Q: A phenylalanine in a target loop lies against both of the binder's helices. The target is a helix-turn-helix domain-containing protein from Alphaproteobacteria, and its partner is a 92-residue minibinder.

Target: MIEEIRIAGSRSPTRIDQMVGEKIRELRTAQNFTLSELGQELGISHQQLQKYETGTNRLSAGMLASVARVLRVPISELFQDAEAGTPDKRDPVTEARARCHTLVDRTNSVGKLETMAKVLRALSTD

Starting binder: SPHGRIRRYRAILRVEDENGNVRIYHVHIEINEETGDIRILPTAGMPSDVKNIIVFAALALRDKNYDLFRFVLESLKEVPGLKVEIEFEEVQ

Computed backbone of the complex, before any changes:
């Protein structure tokens, strides 16, 4: 049996931008980033980020690479269908690890970071 | 007078899973320049993560956004649990 994928004709270049933008929104909200928080990490305003997430602004390879890095996901994750929005194909451990990294990265106090390290050490040992 | 042109591409993918099992996929992509319709075949047995990336690559090709197309293909190197290599060419 031959399996094939058919994609109906669309002349709008924004379809791919809309699909990727929705995935970015899904990943951001799953990791508890606000638009302002992710925008700050990316070096753009929350209004600019919102335009990326709605597909209003055209996505560049450079911006996509930055998004993947900040959200701590493989760049391939950006090219997965967001409408599949059930338990995703990503490893739950990988997602939880990304959330932990986000919390640490957003912390700007040496004292708080040292406390986080002590808590993490206690959790990682017997 | 000439009708719409179909752009044809062939991709050869080597997909290695975590167990070392290797599969080779010979995939054809057809893009109808008049309608924008895309066909990708055969896809049987291809991992869904890889199929999705090939869909985005085809969409970028339809839009003639070649920088995005190359970036989407490069993302195959980062599919969790898989080692993917691809050769991609336009066919006359």
């Amino acid at each position: 049996m031959i399996e094939e994928i058919r994609i109906a004709g669309s002349r709008s270049p924004t379809r791919i931008d809309q699909m990727v933008g929705e995935k970015i929104r899904e990943l951001r909200t799953a990791q508890n980033f606000t638009l302002s928080e992710l925008g700050q990490e990316l070096g753009i305003s929350h209004q600019q980020l919102q335009k990326y997430e709605t597909g209003t602004n055209r996505l560049s390879a450079g911006m996509l690479a930055s998004v993947a890095r900040v959200l701590r996901v493989p760049i391939s994750e950006l090219f997965q269908d967001a409408e599949a929005g059930t338990p995703d194909k990503r490893d739950p451990v990988t997602e939880a690890r990304a959330r932990c990294h986000t919390l640490v990265d957003r912390t700007n106090s040496v004292g708080k970071l040292e406390t986080m390290a002590k808590v993490l050490r206690a959790l990682s040992t017997d | 007078s000439p009708h719409g042109r179909i752009r044809r591409y062939r991709a050869i993918l080597r997909v290695e899973d975590e167990n070392g099992n290797v599969r080779i996929y010979h995939v054809h992509i057809e893009i109808n320049e008049e309608t924008g319709d895309i066909r990708i075949l055969p896809t049987a047995g291809m991992p869904s993560d890889v199929k999705n990336i090939i869909v985005f690559a085809a969409l970028a090709l339809r839009d003639k956004n070649y920088d995005l197309f190359r970036f989407v293909l490069e993302s195959l190197k980062e599919v969790p649990g898989l080692k993917v290599e691809i050769e991609f060419e336009e066919v006359q």

How are substitutions in the binder judged?

A: Every structure and effect here is computed, not measured. Each round is compared with the template, the best design so far, which changes only when a variant beats it.

Q: Binder G36 grazes target I7, A8 and G9, N52 hydrogen-bonds to target Q80, and S75 rests against target I75, S76 and that phenylalanine, F79. Does G36I/N52Y/S75L compromise binding?

A: Yes, severely, by prediction. No reliable pose emerges. All three side chains grow, so crowding is plausible, but none can be singled out.

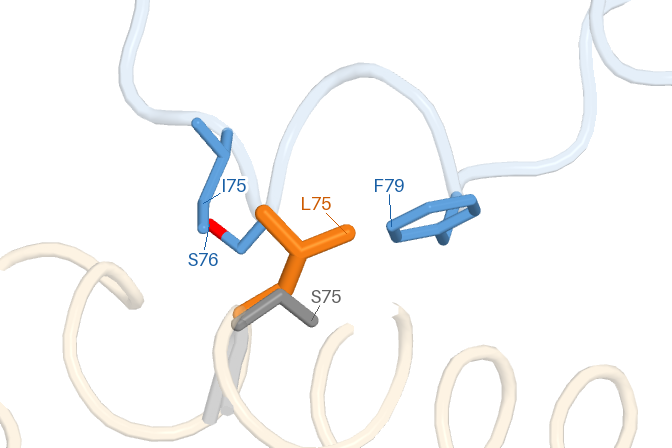
S75L overlaid on the template's pose, with the old side chain gray, the new one orange, and target I75, S76 and F79 blue. Dashes in these pictures mark polar contacts in a single prediction; the text counts only contacts that most of the models share.

Q: Binder P42 brushes target I2 and E3, D63 brushes target P13 and I16, and N65 leans on target R58. Is P42L/D63E/N65D an upgrade?

A: No, it's a predicted downgrade. D65 forms a salt bridge with target R58. L42, having the backbone NH that proline lacks, bonds to target E3, but binder T43 loses its bonds there. These trades don't clearly explain the decline.

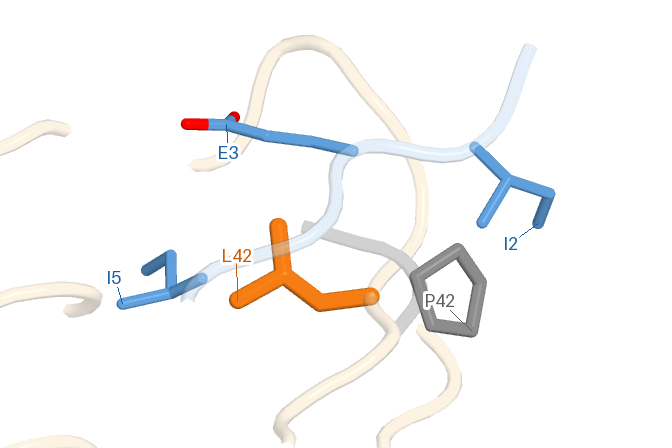
P42L beside target I2, E3 and I5.

Q: Binder A44, near P42, only skims target M1 and E3. Would P42V/A44K make the binder better?

A: Probably not; it looks unchanged. V42 and K44 make backbone hydrogen bonds with target E3 and M1, while binder T43 loses its pairing with E3. Gains and losses may cancel.

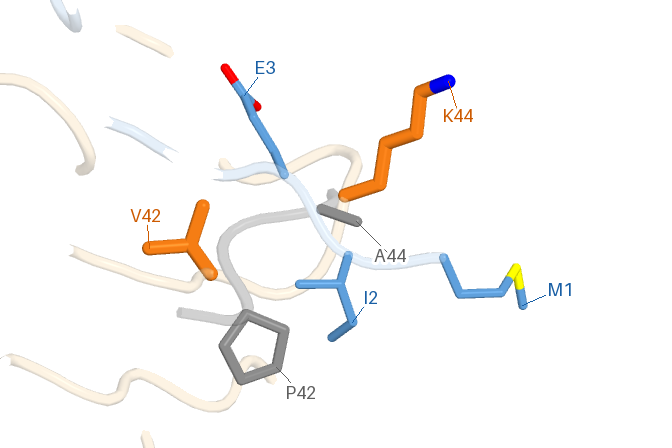
P42V/A44K with target M1, I2 and E3.

Q: Binder R39 salt-bridges target E4 but lies against the similarly charged target R6. So if I introduce R39D/P42V, does binding go down?

A: No, it's predicted to hold steady. D39 now faces a like charge in target E4, and V42 again pairs with target E3. Relieving one repulsion may offset creating another.

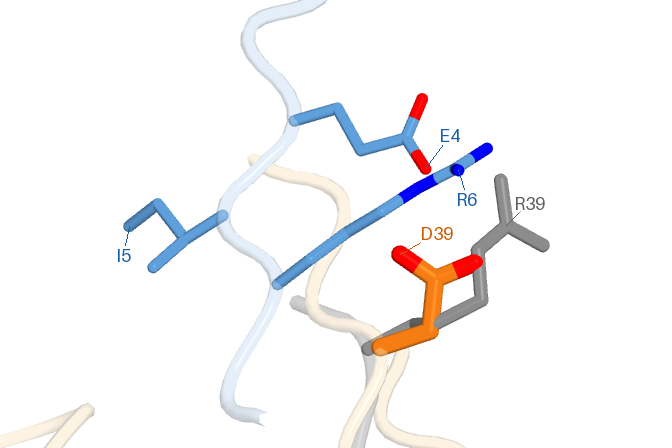
R39D opposite target E4, I5 and R6.

Q: Binder D37 hydrogen-bonds to the backbone of target G9, and E78 bonds to target I75 and S76. Determine whether binding rises after D37E/E78L.

A: No, predicted binding falls steeply, with no dependable pose. Leucine's side chain cannot hydrogen-bond and the longer E37 may overreach, so either could be responsible.

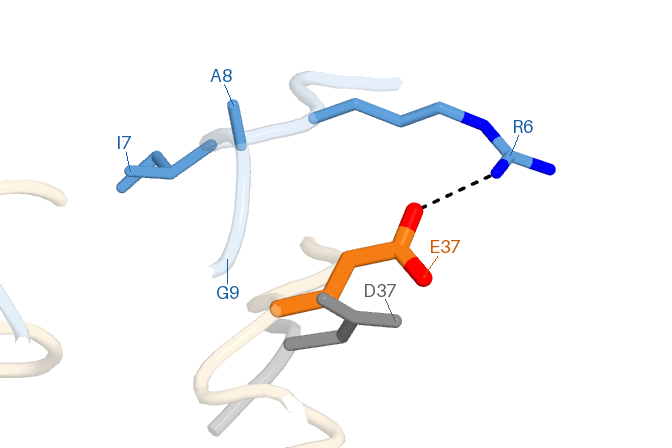
D37E near target R6, I7, A8 and G9.

Q: Binder R62 bonds to the backbone of target A8, and N65 meets target R58. Rate R62Y/N65T as positive, negative or null for affinity.

A: Strongly negative, most likely. The binder's placement becomes uncertain. Tyrosine may be a poor substitute for arginine's flexible reach, though N65T could also matter.

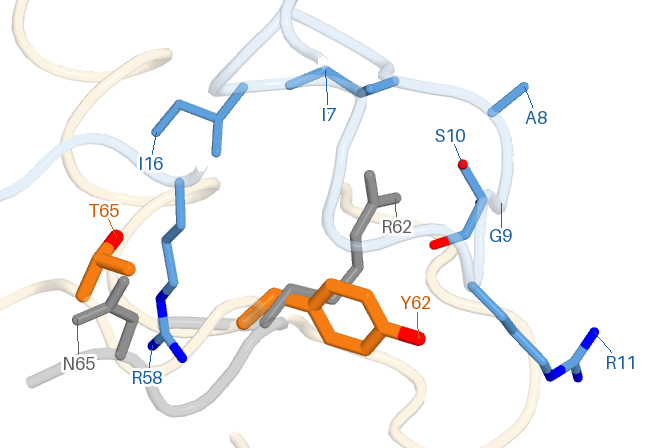
R62Y/N65T overlaid on the template's pose, near target A8, I16 and R58.

Q: Binder V55, in the first helix, sits on target I5; G36 makes only glancing contact, and loop residue E34 has no steady partner. Does E34D/G36H/V55M compromise binding?

A: No, it's expected to match the template. M55 reaches target I7 as well as I5, while H36 stays peripheral. The extra reach brings no evident benefit in this combination.

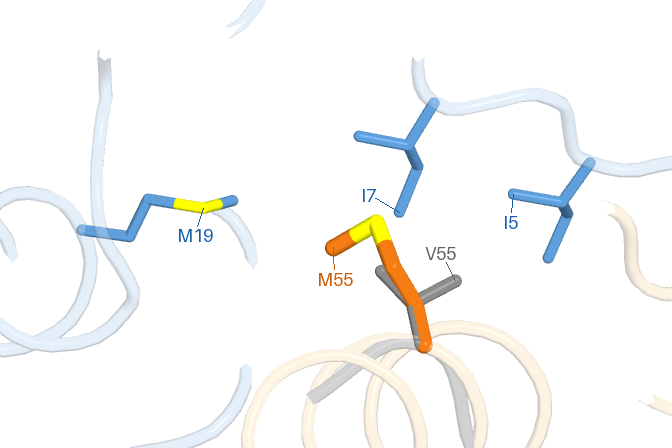
V55M among target I5, I7 and M19.

Q: Binder S48 grazes target Q80, I53 contacts target S76, and L68 covers target I16. Is S48H/I53L/L68K an upgrade?

A: No, it's a large predicted downgrade, without a trustworthy pose. Placing lysine's charge against hydrophobic target I16 is a plausible cause, though it isn't isolated.

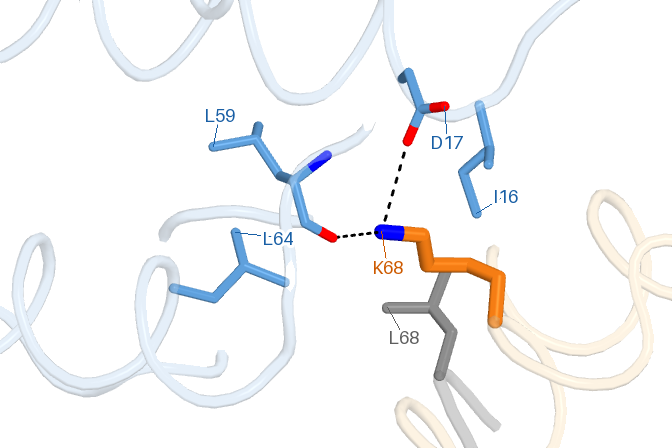
L68K with target I16, D17 and L64.

Q: Binder G36 and D63 lie at the fringe, near target G9 and P13 respectively. Would G36A/D63F make the binder better?

A: Probably not; it looks much worse. A36 settles against target G9, and F63 against target R11, S12 and P13. The added contacts don't explain the loss.

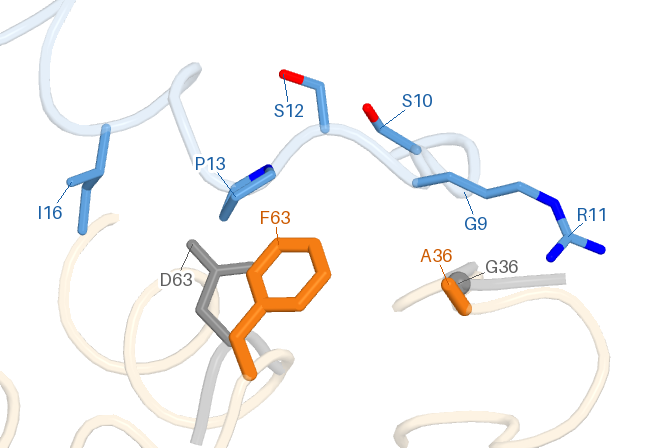
G36A/D63F along target G9, R11, S12 and P13.

Q: Binder S48 and D63 touch the target lightly, whereas S75 nestles against target I75, S76 and F79. If I introduce S48E/D63Y/S75V, does binding go down?

A: Yes, it drops sharply in the prediction, and no pose is convincing. Both a bulkier residue at 75 and an aromatic at 63 appear in earlier heavy losses, so both are suspects.

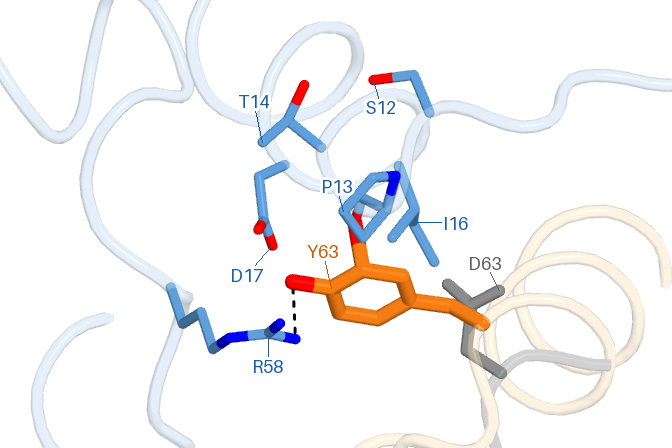
D63Y near target P13, I16 and R58.

Q: The template still has E34 without a steady contact and V55 on target I5. Determine whether binding rises after E34L/V55M.

A: No, computed binding falls. M55 touches target I5 and I7, just as in the neutral E34D/G36H/V55M. That points toward the differences at binder positions 34 and 36, though the contacts offer no mechanism.

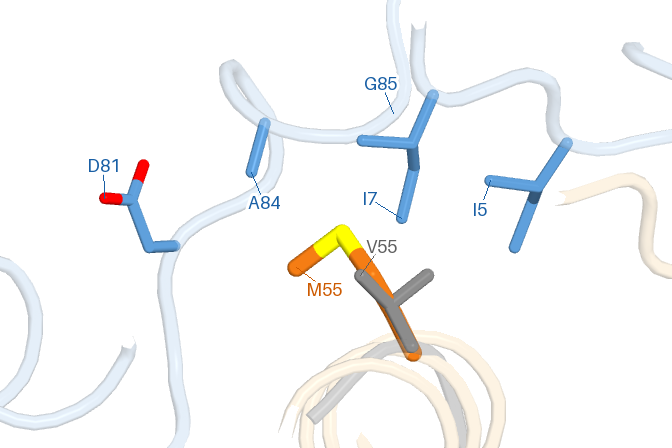
V55M with target I5, I7 and D81.

Q: Binder D49 bonds through its backbone to target Q80, V72 rests on target F79, and E74 skims target I75. How does D49Q/V72F/E74Y rate for affinity?

A: Very negative, most likely. The pose shifts: Q49 bonds to the backbone of target S76, F72 meets target A61, L64 and I75, and binder N52 loses target Q80. The large ring may be displacing the helices.

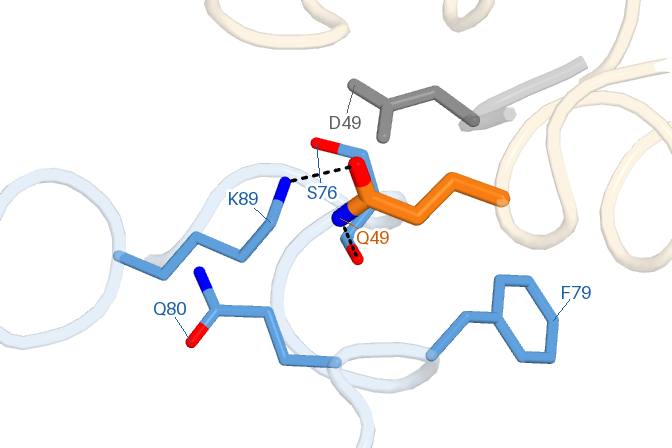
D49Q beside target S76, F79 and Q80.

Q: Binder F56 lies among target I16, M19, V20 and F79, V72 also meets F79, and A44 skims target M1 and E3. Does A44K/F56H/V72I compromise binding?

A: No, it's a predicted improvement and becomes the template. H56 keeps most of that packing and hydrogen-bonds to the backbone of target F79. I72 stays on F79, and K44 leans on target E3. A ring that can also hydrogen-bond may suit this site, but the three substitutions share the credit.

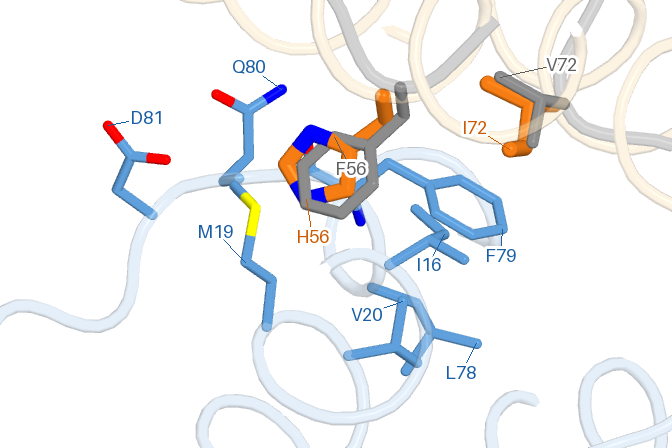
F56H/V72I around target I16, M19, F79 and Q80.

Q: Binder N52 still bonds to target Q80, and E78 to target I75 and S76. Is N52Y/E78G an upgrade over this template?

A: No, it's a major downgrade as modelled. Y52 lies on target Q80 and D81 without the hydrogen bond, G78 hardly reaches the target, and binder D49 loses its bond to Q80. Losing these polar anchors probably explains it.

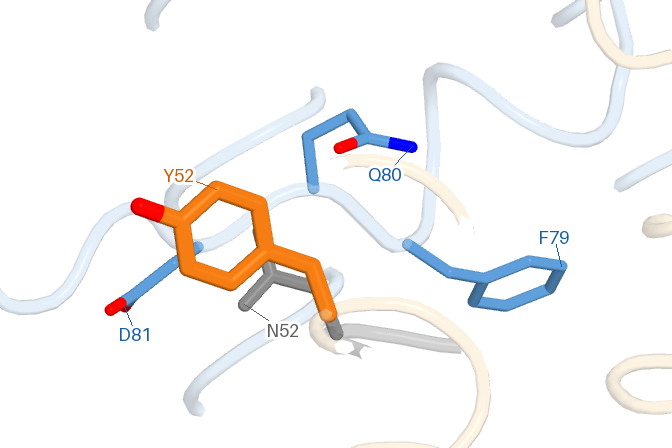
N52Y against target F79, Q80 and D81.

Q: Binder R39 retains its salt bridge to target E4, and P42 its slight contact with target I2 and E3. Would R39N/P42E make the binder better?

A: Probably not; it looks worse. N39 loses the bridge, and E42 takes over binder T43's backbone pairing with target E3. A more negative strand may suit the target's acidic E3 and E4 poorly, although the neutral R39D/P42V argues against charge alone.

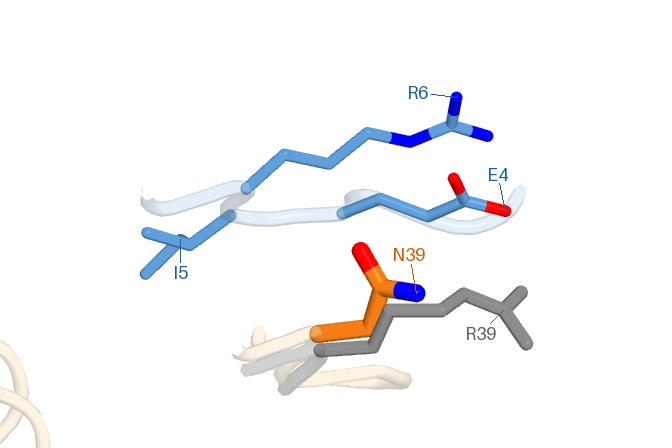
R39N facing target E4, I5 and R6.

Q: Binder F71, in the second helix, covers target A61, L64, A65, I75 and F79, while P42 still brushes target E3. If I introduce P42V/F71L, does binding go down?

A: No, predicted binding goes up, and both substitutions join the template. L71 keeps that patch except A65. V42 pairs with target E3 in place of binder T43, and K44 pairs with target M1. Since P42V appears earlier in neutral rounds, leucine may simply fit better, but the template has changed too, so neither substitution is isolated.

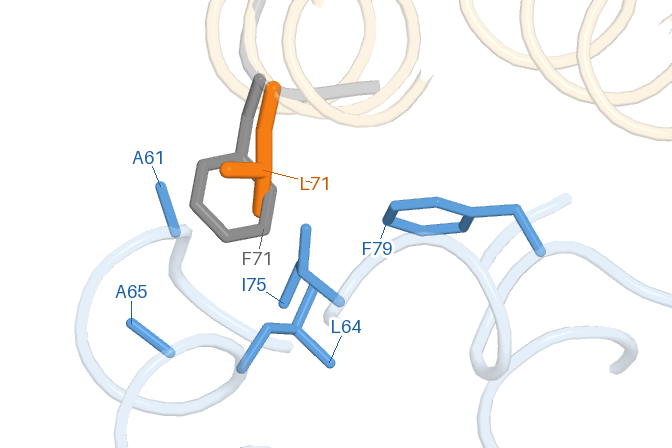
F71L among target A61, L64, A65, I75 and F79.

Q: Which design is best overall?

A: The one carrying P42V/A44K/F56H/F71L/V72I, which is predicted to bind far better than the start.

Final binder: SPHGRIRRYRAILRVEDENGNVRIYHVHIEINEETGDIRILVTKGMPSDVKNIIVHAALALRDKNYDLFRLILESLKEVPGLKVEIEFEEVQ

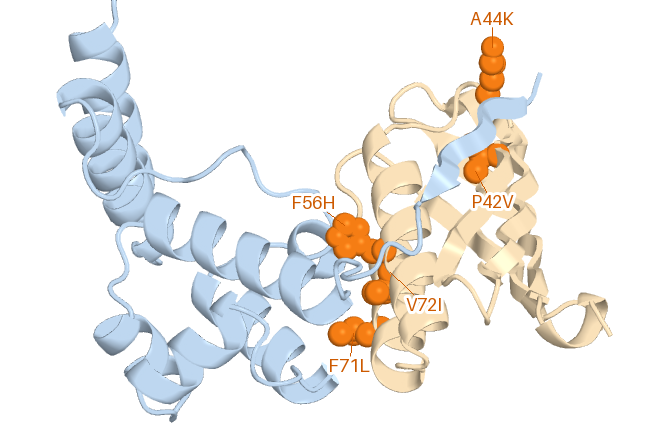
The whole final complex, with the target pale blue, the binder pale orange and the substituted side chains as orange spheres.

Q: What does this target want from a binder?

A: The predictions favor a strand that pairs with the target's N-terminal segment, using the backbones of binder I38, I40, V42 and K44. They also favor aliphatic side chains at binder 59, 68, 71 and 72 over the surface around target I16 and F79, with histidine at 56 both packing and hydrogen-bonding. Polar binder residues D37, N52, R62 and E78 secure the edges, and S75 stays small.

They disfavor combinations that remove those polar anchors, enlarge binder 75, put a charge at 68, or place aromatics at 52, 62, 63 or 72. Because the substitutions always come in groups, each single-position preference remains an inference.